Client: The target is Cysteine-rich VLP, from Desulfovibrionaceae.

Its sequence: MSERKRNPQQSIRAHCLWCMGGSSQLVRECLDENCSLFQLRGPNSDEAERVCIRAIRRYCLACTVGDRQAIRACPEKECVLRPYRFGVHPRTIKRRKKRQIEKSHLMLPGM

The starting minibinder: NRHTYNFTIPYSKSTNDPFDLEVEVEEDGNGFIYTRIKVIKKGRIIRRQPMYFRGKISVKDAVEKSLDFIIARLQ

A model of the two together, with the target as the first chain:
Amino acid sequence: MSERKRNPQQSIRAHCLWCMGGSSQLVRECLDENCSLFQLRGPNSDEAERVCIRAIRRYCLACTVGDRQAIRACPEKECVLRPYRFGVHPRTIKRRKKRQIEKSHLMLPGM
Amino acid sequence: NRHTYNFTIPYSKSTNDPFDLEVEVEEDGNGFIYTRIKVIKKGRIIRRQPMYFRGKISVKDAVEKSLDFIIARLQ
């Protein structure tokens, strides 16, 4: 059976718990206001999915010291933030790829 | 070949708030470096910080950048 993936807010929560050694008290008491996930770390956050996904991208940029290619090549397959590392939903990536393929089929060689 | 290094650095911002920075460094087969820092206070992990370096960078420089990053954020 396929395991259901976490939505972006669930991924942020799981990451913050991991970051703080599994302690929900330490997550609540986090003092790192410069972390892009800081405002989203709570268990009952109802922020828009797009806001969460953008915050995950910003975290990954910090993790890779601003290197966008390192985000693409990230080797940590167990990282709960990884599916959202590009700052868009995985479905959006598939939709953009499909649209690009359709455009290339309309372009004729020698135009 | 991959190489993994582990070491601990005692750190204190003030005399009343000491903690340890446990550093794990993994160098992959391409020479890219992944650092994983744990901040330990009174035997508990209170913060983790991974960083990944793809450019040509020494282990020493990657560790220094990772330490600078986490220390700046422990404020």

Consultant: The structures are computed rather than measured, so every effect on binding is a prediction too.

Client: The first step makes P18R in the binder's strand 2 and I70L in its helix. Neither original residue keeps steady contact with the target. Does the pair do anything to binding at all?

Consultant: Yes, it is predicted to strengthen it, and both changes carry forward. Neither new residue settles against the target, so contacts don't explain the gain.

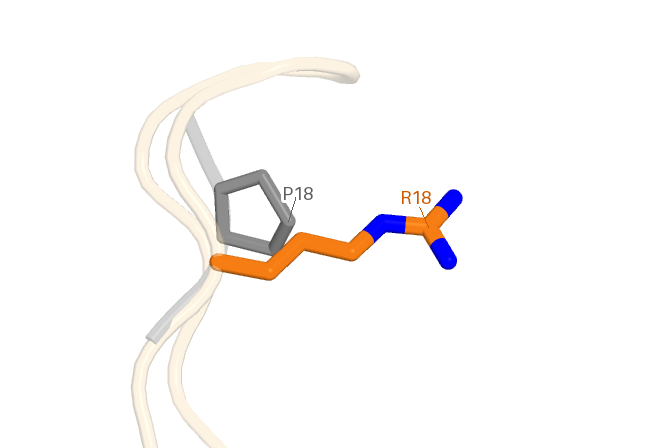
P18R has no target residue near enough to draw; close-ups show old side chains in gray, new ones in orange and target residues in blue. In every panel, a dashed line is a polar contact in that particular model; the description keeps to bonds found in a majority of the models.

Client: Next come Y34P in strand 3 and P50R in strand 4. Y34 rests on target P75 and E76, and P50 on target W18 and C63. Does this variant outperform the best design so far?

Consultant: No, they are predicted to perform alike, so neither change stays. Binder P34 only grazes target E76, while R50 forms a salt bridge with it and touches target W18 and C79. Binder F32 gains target A70 and A73, and binder R47 gains target M20. Gains and losses may cancel.

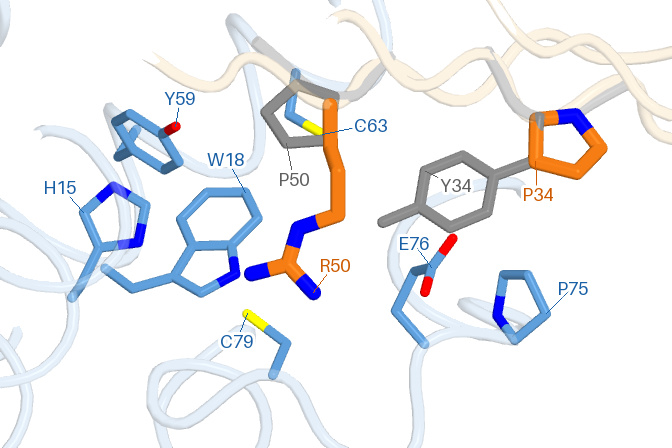
P50R and Y34P, with target residues including W18, C63, P75, E76 and C79.

Client: Now Y34N comes with R47F. In strand 4, R47 lies against target C19 and pairs with target D32. Gain, loss or no change?

Consultant: A large predicted loss, and the pair is dropped. The binder has no reliable placement, so its new contacts are unknown. Phenylalanine cannot form a salt bridge, which may matter, but Y34N could also contribute.

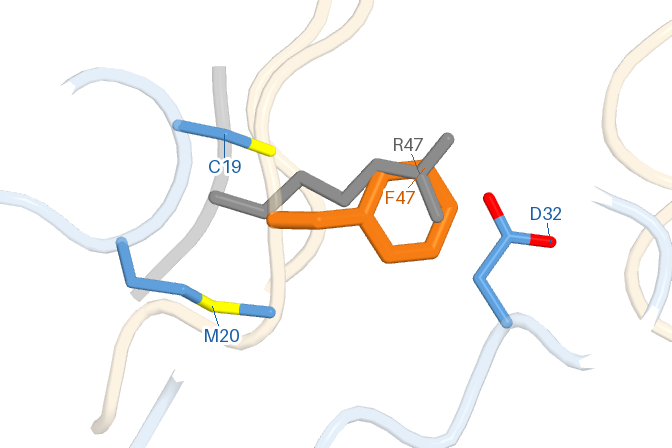
R47F beside target C19, M20 and D32.

Client: In the helix, F69 brushes target A62, while R73 makes a salt bridge to target D32 and a hydrogen bond to the backbone of target N34. Do F69L and R73M affect binding?

Consultant: Yes, they are expected to weaken it greatly, and neither is kept. No convincing bound arrangement emerges. Methionine cannot reproduce arginine's polar interactions, a plausible cause, though this step doesn't isolate it.

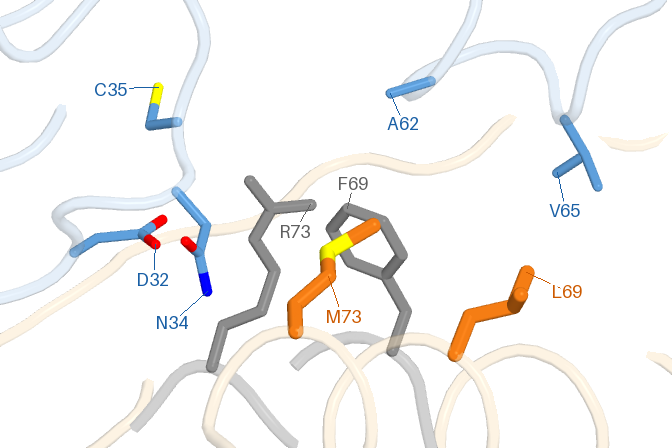
R73M and F69L with target D32, N34, C35, A62 and V65.

Client: What about R48L with P50W? R48, in strand 4, lies against target W18 and C19 and hydrogen-bonds to both backbones; P50 touches target W18 and C63. Does this beat the best design so far?

Consultant: No, it is predicted to fall far short and is set aside. Where it would sit is uncertain. Leucine's side chain cannot hydrogen-bond, and tryptophan may be too bulky here; either could be responsible.

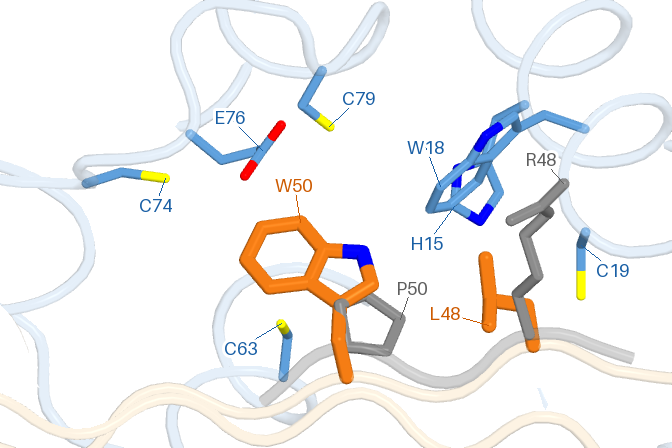
P50W and R48L amid target residues including W18, C19, C63 and E76.

Client: Also in strand 4, I45 touches target G21. R54 pairs with target D67, hydrogen-bonds to target Q69 and leans on target A70. Gain, loss or no change from I45K and R54L?

Consultant: A large computed loss, with no dependable binding position, so both are discarded. Leucine offers nothing to the target's acid and amide groups, though the new lysine may share the blame.

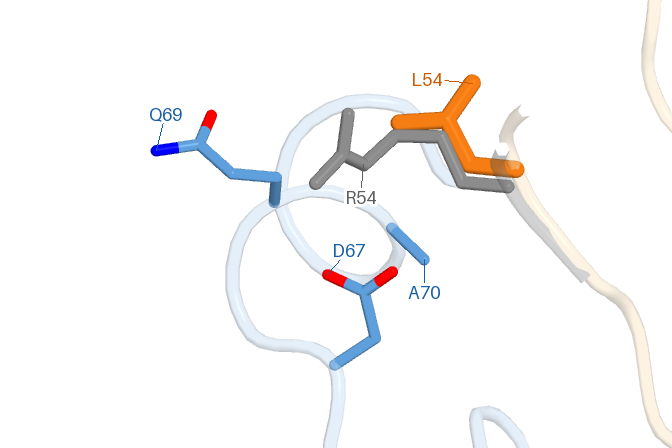
R54L near target D67, Q69 and A70.

Client: Do I45L and R54Y, replacing those same residues, make any difference?

Consultant: Yes, predicted binding weakens sharply, and neither stays. The complex is again too uncertain to read. Both variants remove the positive charge facing target D67, which suggests it matters, but both also alter binder I45.

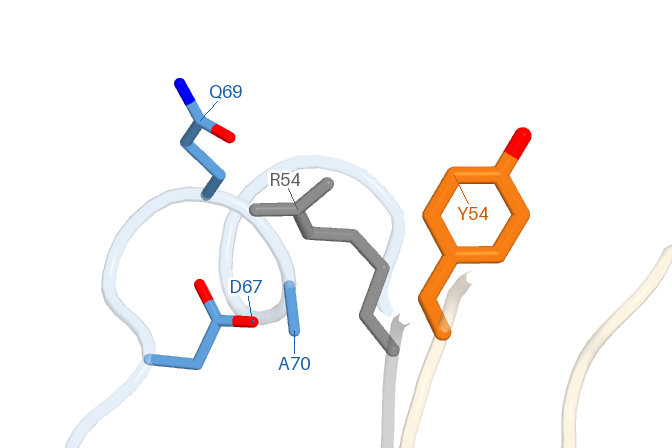
R54Y near target D67, Q69 and A70.

Client: The next step combines T4I and Y34S. T4, in strand 1, has no lasting target contact, and Y34 sits on target P75 and E76. Does it outperform the best design so far?

Consultant: Yes, in the predictions it does, and both changes are kept. Binder I4 makes no steady contact, S34 only skims the tyrosine's partners, and R47 loses its contact with target C19. The ring at position 34 seems dispensable, but the contacts don't explain the gain or show which change supplies it.

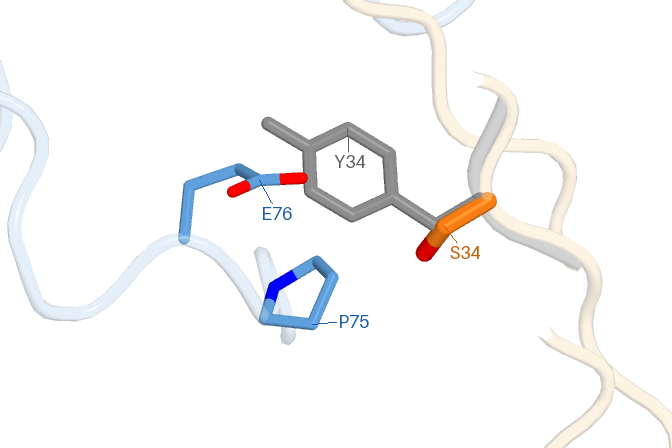
Y34S beside target P75 and E76.

Client: Binder R73 still holds target D32 and N34. Gain, loss or no change from R73F alone?

Consultant: A predicted loss, so arginine stays. F73 touches target D32 but gives up the salt bridge and the hold on target N34. Binder R47 regains target C19, while binder Y52 leaves target T64. A nonpolar ring probably suits this polar patch poorly.

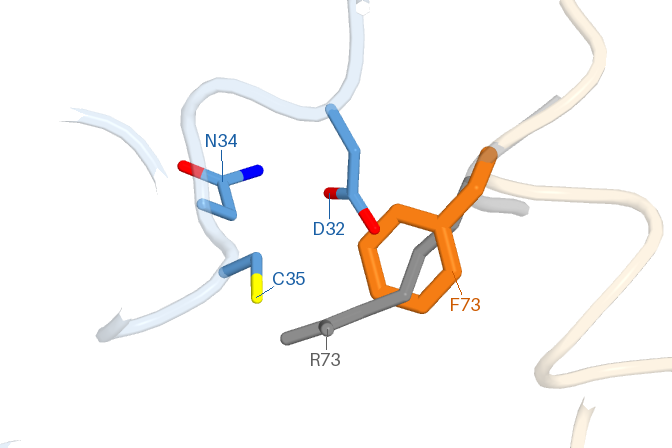
R73F with target D32, N34 and C35.

Client: Do I45Y and R47Y shift binding? At present I45 meets target G21, and R47 pairs with target D32.

Consultant: Yes, modelled binding is much weaker, and the pair is left behind. The binder cannot be placed with confidence. An aromatic ring again displaces the charge at position 47, a possible cause, though the extra bulk at 45 might hurt too.

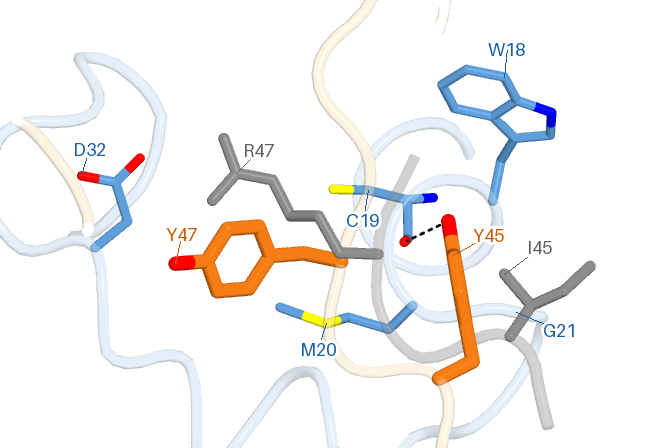
I45Y and R47Y with target W18, C19, M20, G21 and D32.

Client: R73K replaces the arginine on target D32 and N34 with another positive residue. Does it do better than the best design so far?

Consultant: No, it is predicted to underperform and isn't adopted. K73 keeps the salt bridge, and binder R47 regains target C19, but contact with target N34 disappears, hydrogen bond included. Charge alone seems insufficient: arginine's broad tip can probably serve both partners at once.

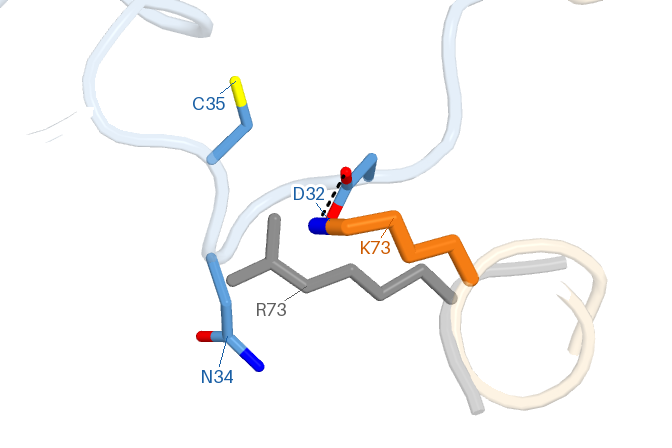
R73K with target D32, N34 and C35.

Client: And R48K, where the arginine lies along target W18 and C19 and bonds to their backbones? Gain, loss or no change?

Consultant: Essentially no change in predicted binding, so R48 remains. Lysine keeps the packing and the backbone bond to target C19, but loses the hydrogen bond to target W18, which may therefore be optional. Binder F32 gains target A70, A73 and P75; binder I45 leaves target G21, and binder Y52 leaves target T64 and A70.

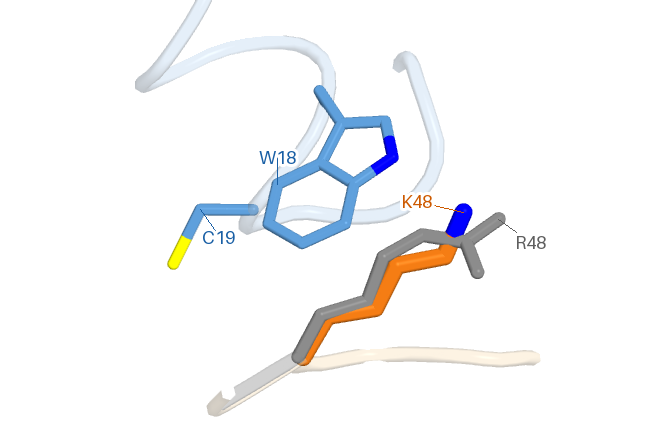
R48K against target W18 and C19.

Client: Now R47H with Y52D. R47 pairs with target D32. Y52, in strand 4, bonds backbone to backbone with target C63 and nestles among target T64, A70, A73, C74 and P75. Is binding affected?

Consultant: Yes, it is predicted to weaken greatly, so neither change survives. No trustworthy complex emerges. Aspartate would put a charge on a largely nonpolar patch, and mostly neutral histidine is a poor salt-bridge partner. Either might account for it.

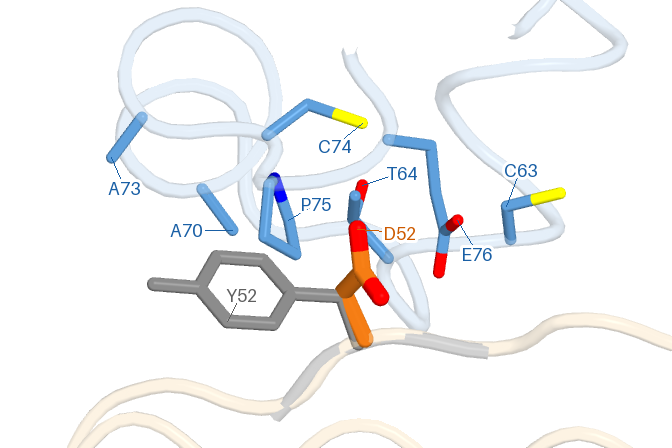
Y52D, laid onto the earlier design's pose, with target residues including C63, A70, C74 and P75.

Client: T8I alters a strand 1 residue with no stable target contact. Does it outperform the best design so far?

Consultant: Yes, it is expected to bind better, and it carries forward. I8 has no steady contact either. Binder F32 settles onto target A70, A73 and P75, while binder Y52 leaves target T64, A70 and A73. Isoleucine may stabilize the strand, but R48K brings a similar shift without a gain, so the contacts alone don't explain this.

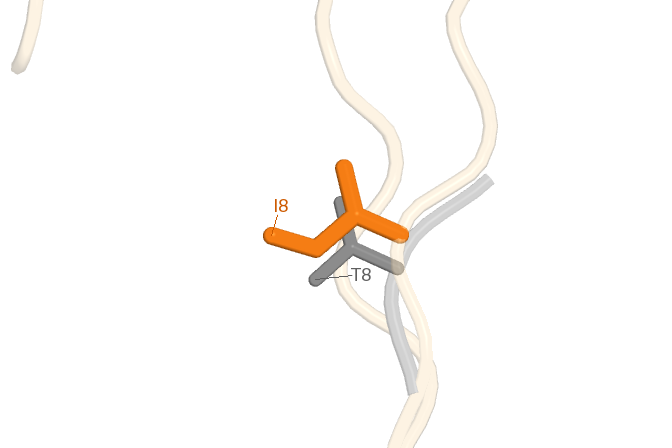
T8I, with no target residue close enough to show.

Client: Binder P50 now rests on just target W18. Gain, loss or no change from P50V?

Consultant: A large predicted loss, so proline stays. V50 touches target W18 and E76, binder R47 gains target M20, and binder I45 leaves target G21. That hardly explains so large a drop. Since arginine is tolerated here alongside Y34P, valine's branching near the backbone may be the difficulty.

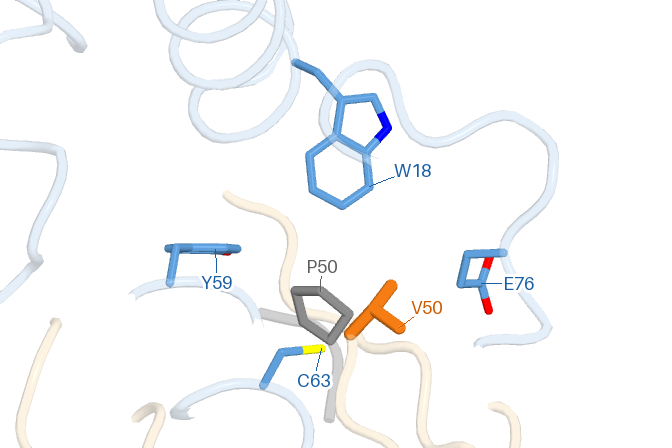
P50V among target W18, Y59, C63 and E76.

Client: Take F32R with Y52L. F32, in strand 3, covers target A70, A73 and P75; Y52 touches target C63, C74, P75 and E76. Does this variant beat the best design so far?

Consultant: No, its computed binding is far worse, and it is dropped. Binder R32 trades the packing for a hydrogen bond to the backbone of target A73. Binder L52 keeps the backbone bond to target C63 and touches target T64, A70, C74 and P75. This surface probably prefers broad aromatic rings, though the two effects can't be separated.

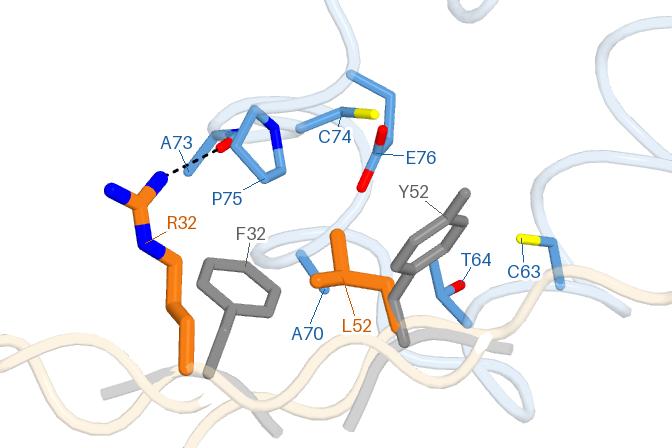
Y52L and F32R with target residues including C63, A70, A73, C74 and P75.

Client: Which design comes out best overall?

Consultant: The one carrying T4I, T8I, P18R, Y34S and I70L, which is predicted to bind far better than the start, with a confidently modelled interface.

Its sequence: NRHIYNFIIPYSKSTNDRFDLEVEVEEDGNGFISTRIKVIKKGRIIRRQPMYFRGKISVKDAVEKSLDFLIARLQ

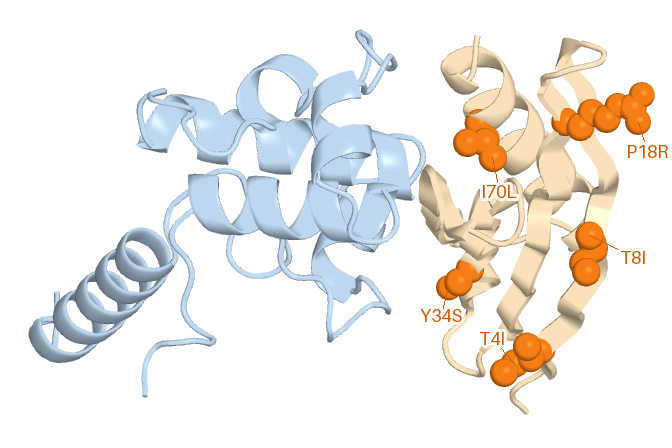
The whole final complex, with the target pale blue, the binder pale orange and side chains that differ from the start as orange spheres.

Client: So what does this target want from a binder?

Consultant: The predictions favor an interface built on strand 4, with binder R48 and Y52 bonding backbone to backbone with target C19 and C63. They favor aromatic rings at binder 32 and 52, around target P75, and proline at 50, against target W18. Binder I45, I46, F53 and F69 add nonpolar contacts with target G21, L26, V65 and A62, respectively.

They also favor positive side chains facing the target's acids: binder R47 and R73 at target D32, R54 at target D67, and the untested R36 at target E76. Lysine serves at 48, but 73 prefers arginine. A small residue is acceptable at 34, and positions off the interface deserve attention, since every predicted gain includes one.

They disfavor valine at 50, and variants that strip the charge from 47, 54 or 73 or the rings from 32 and 52. Of those warnings, only the ones for 50 and 73 rest on single changes.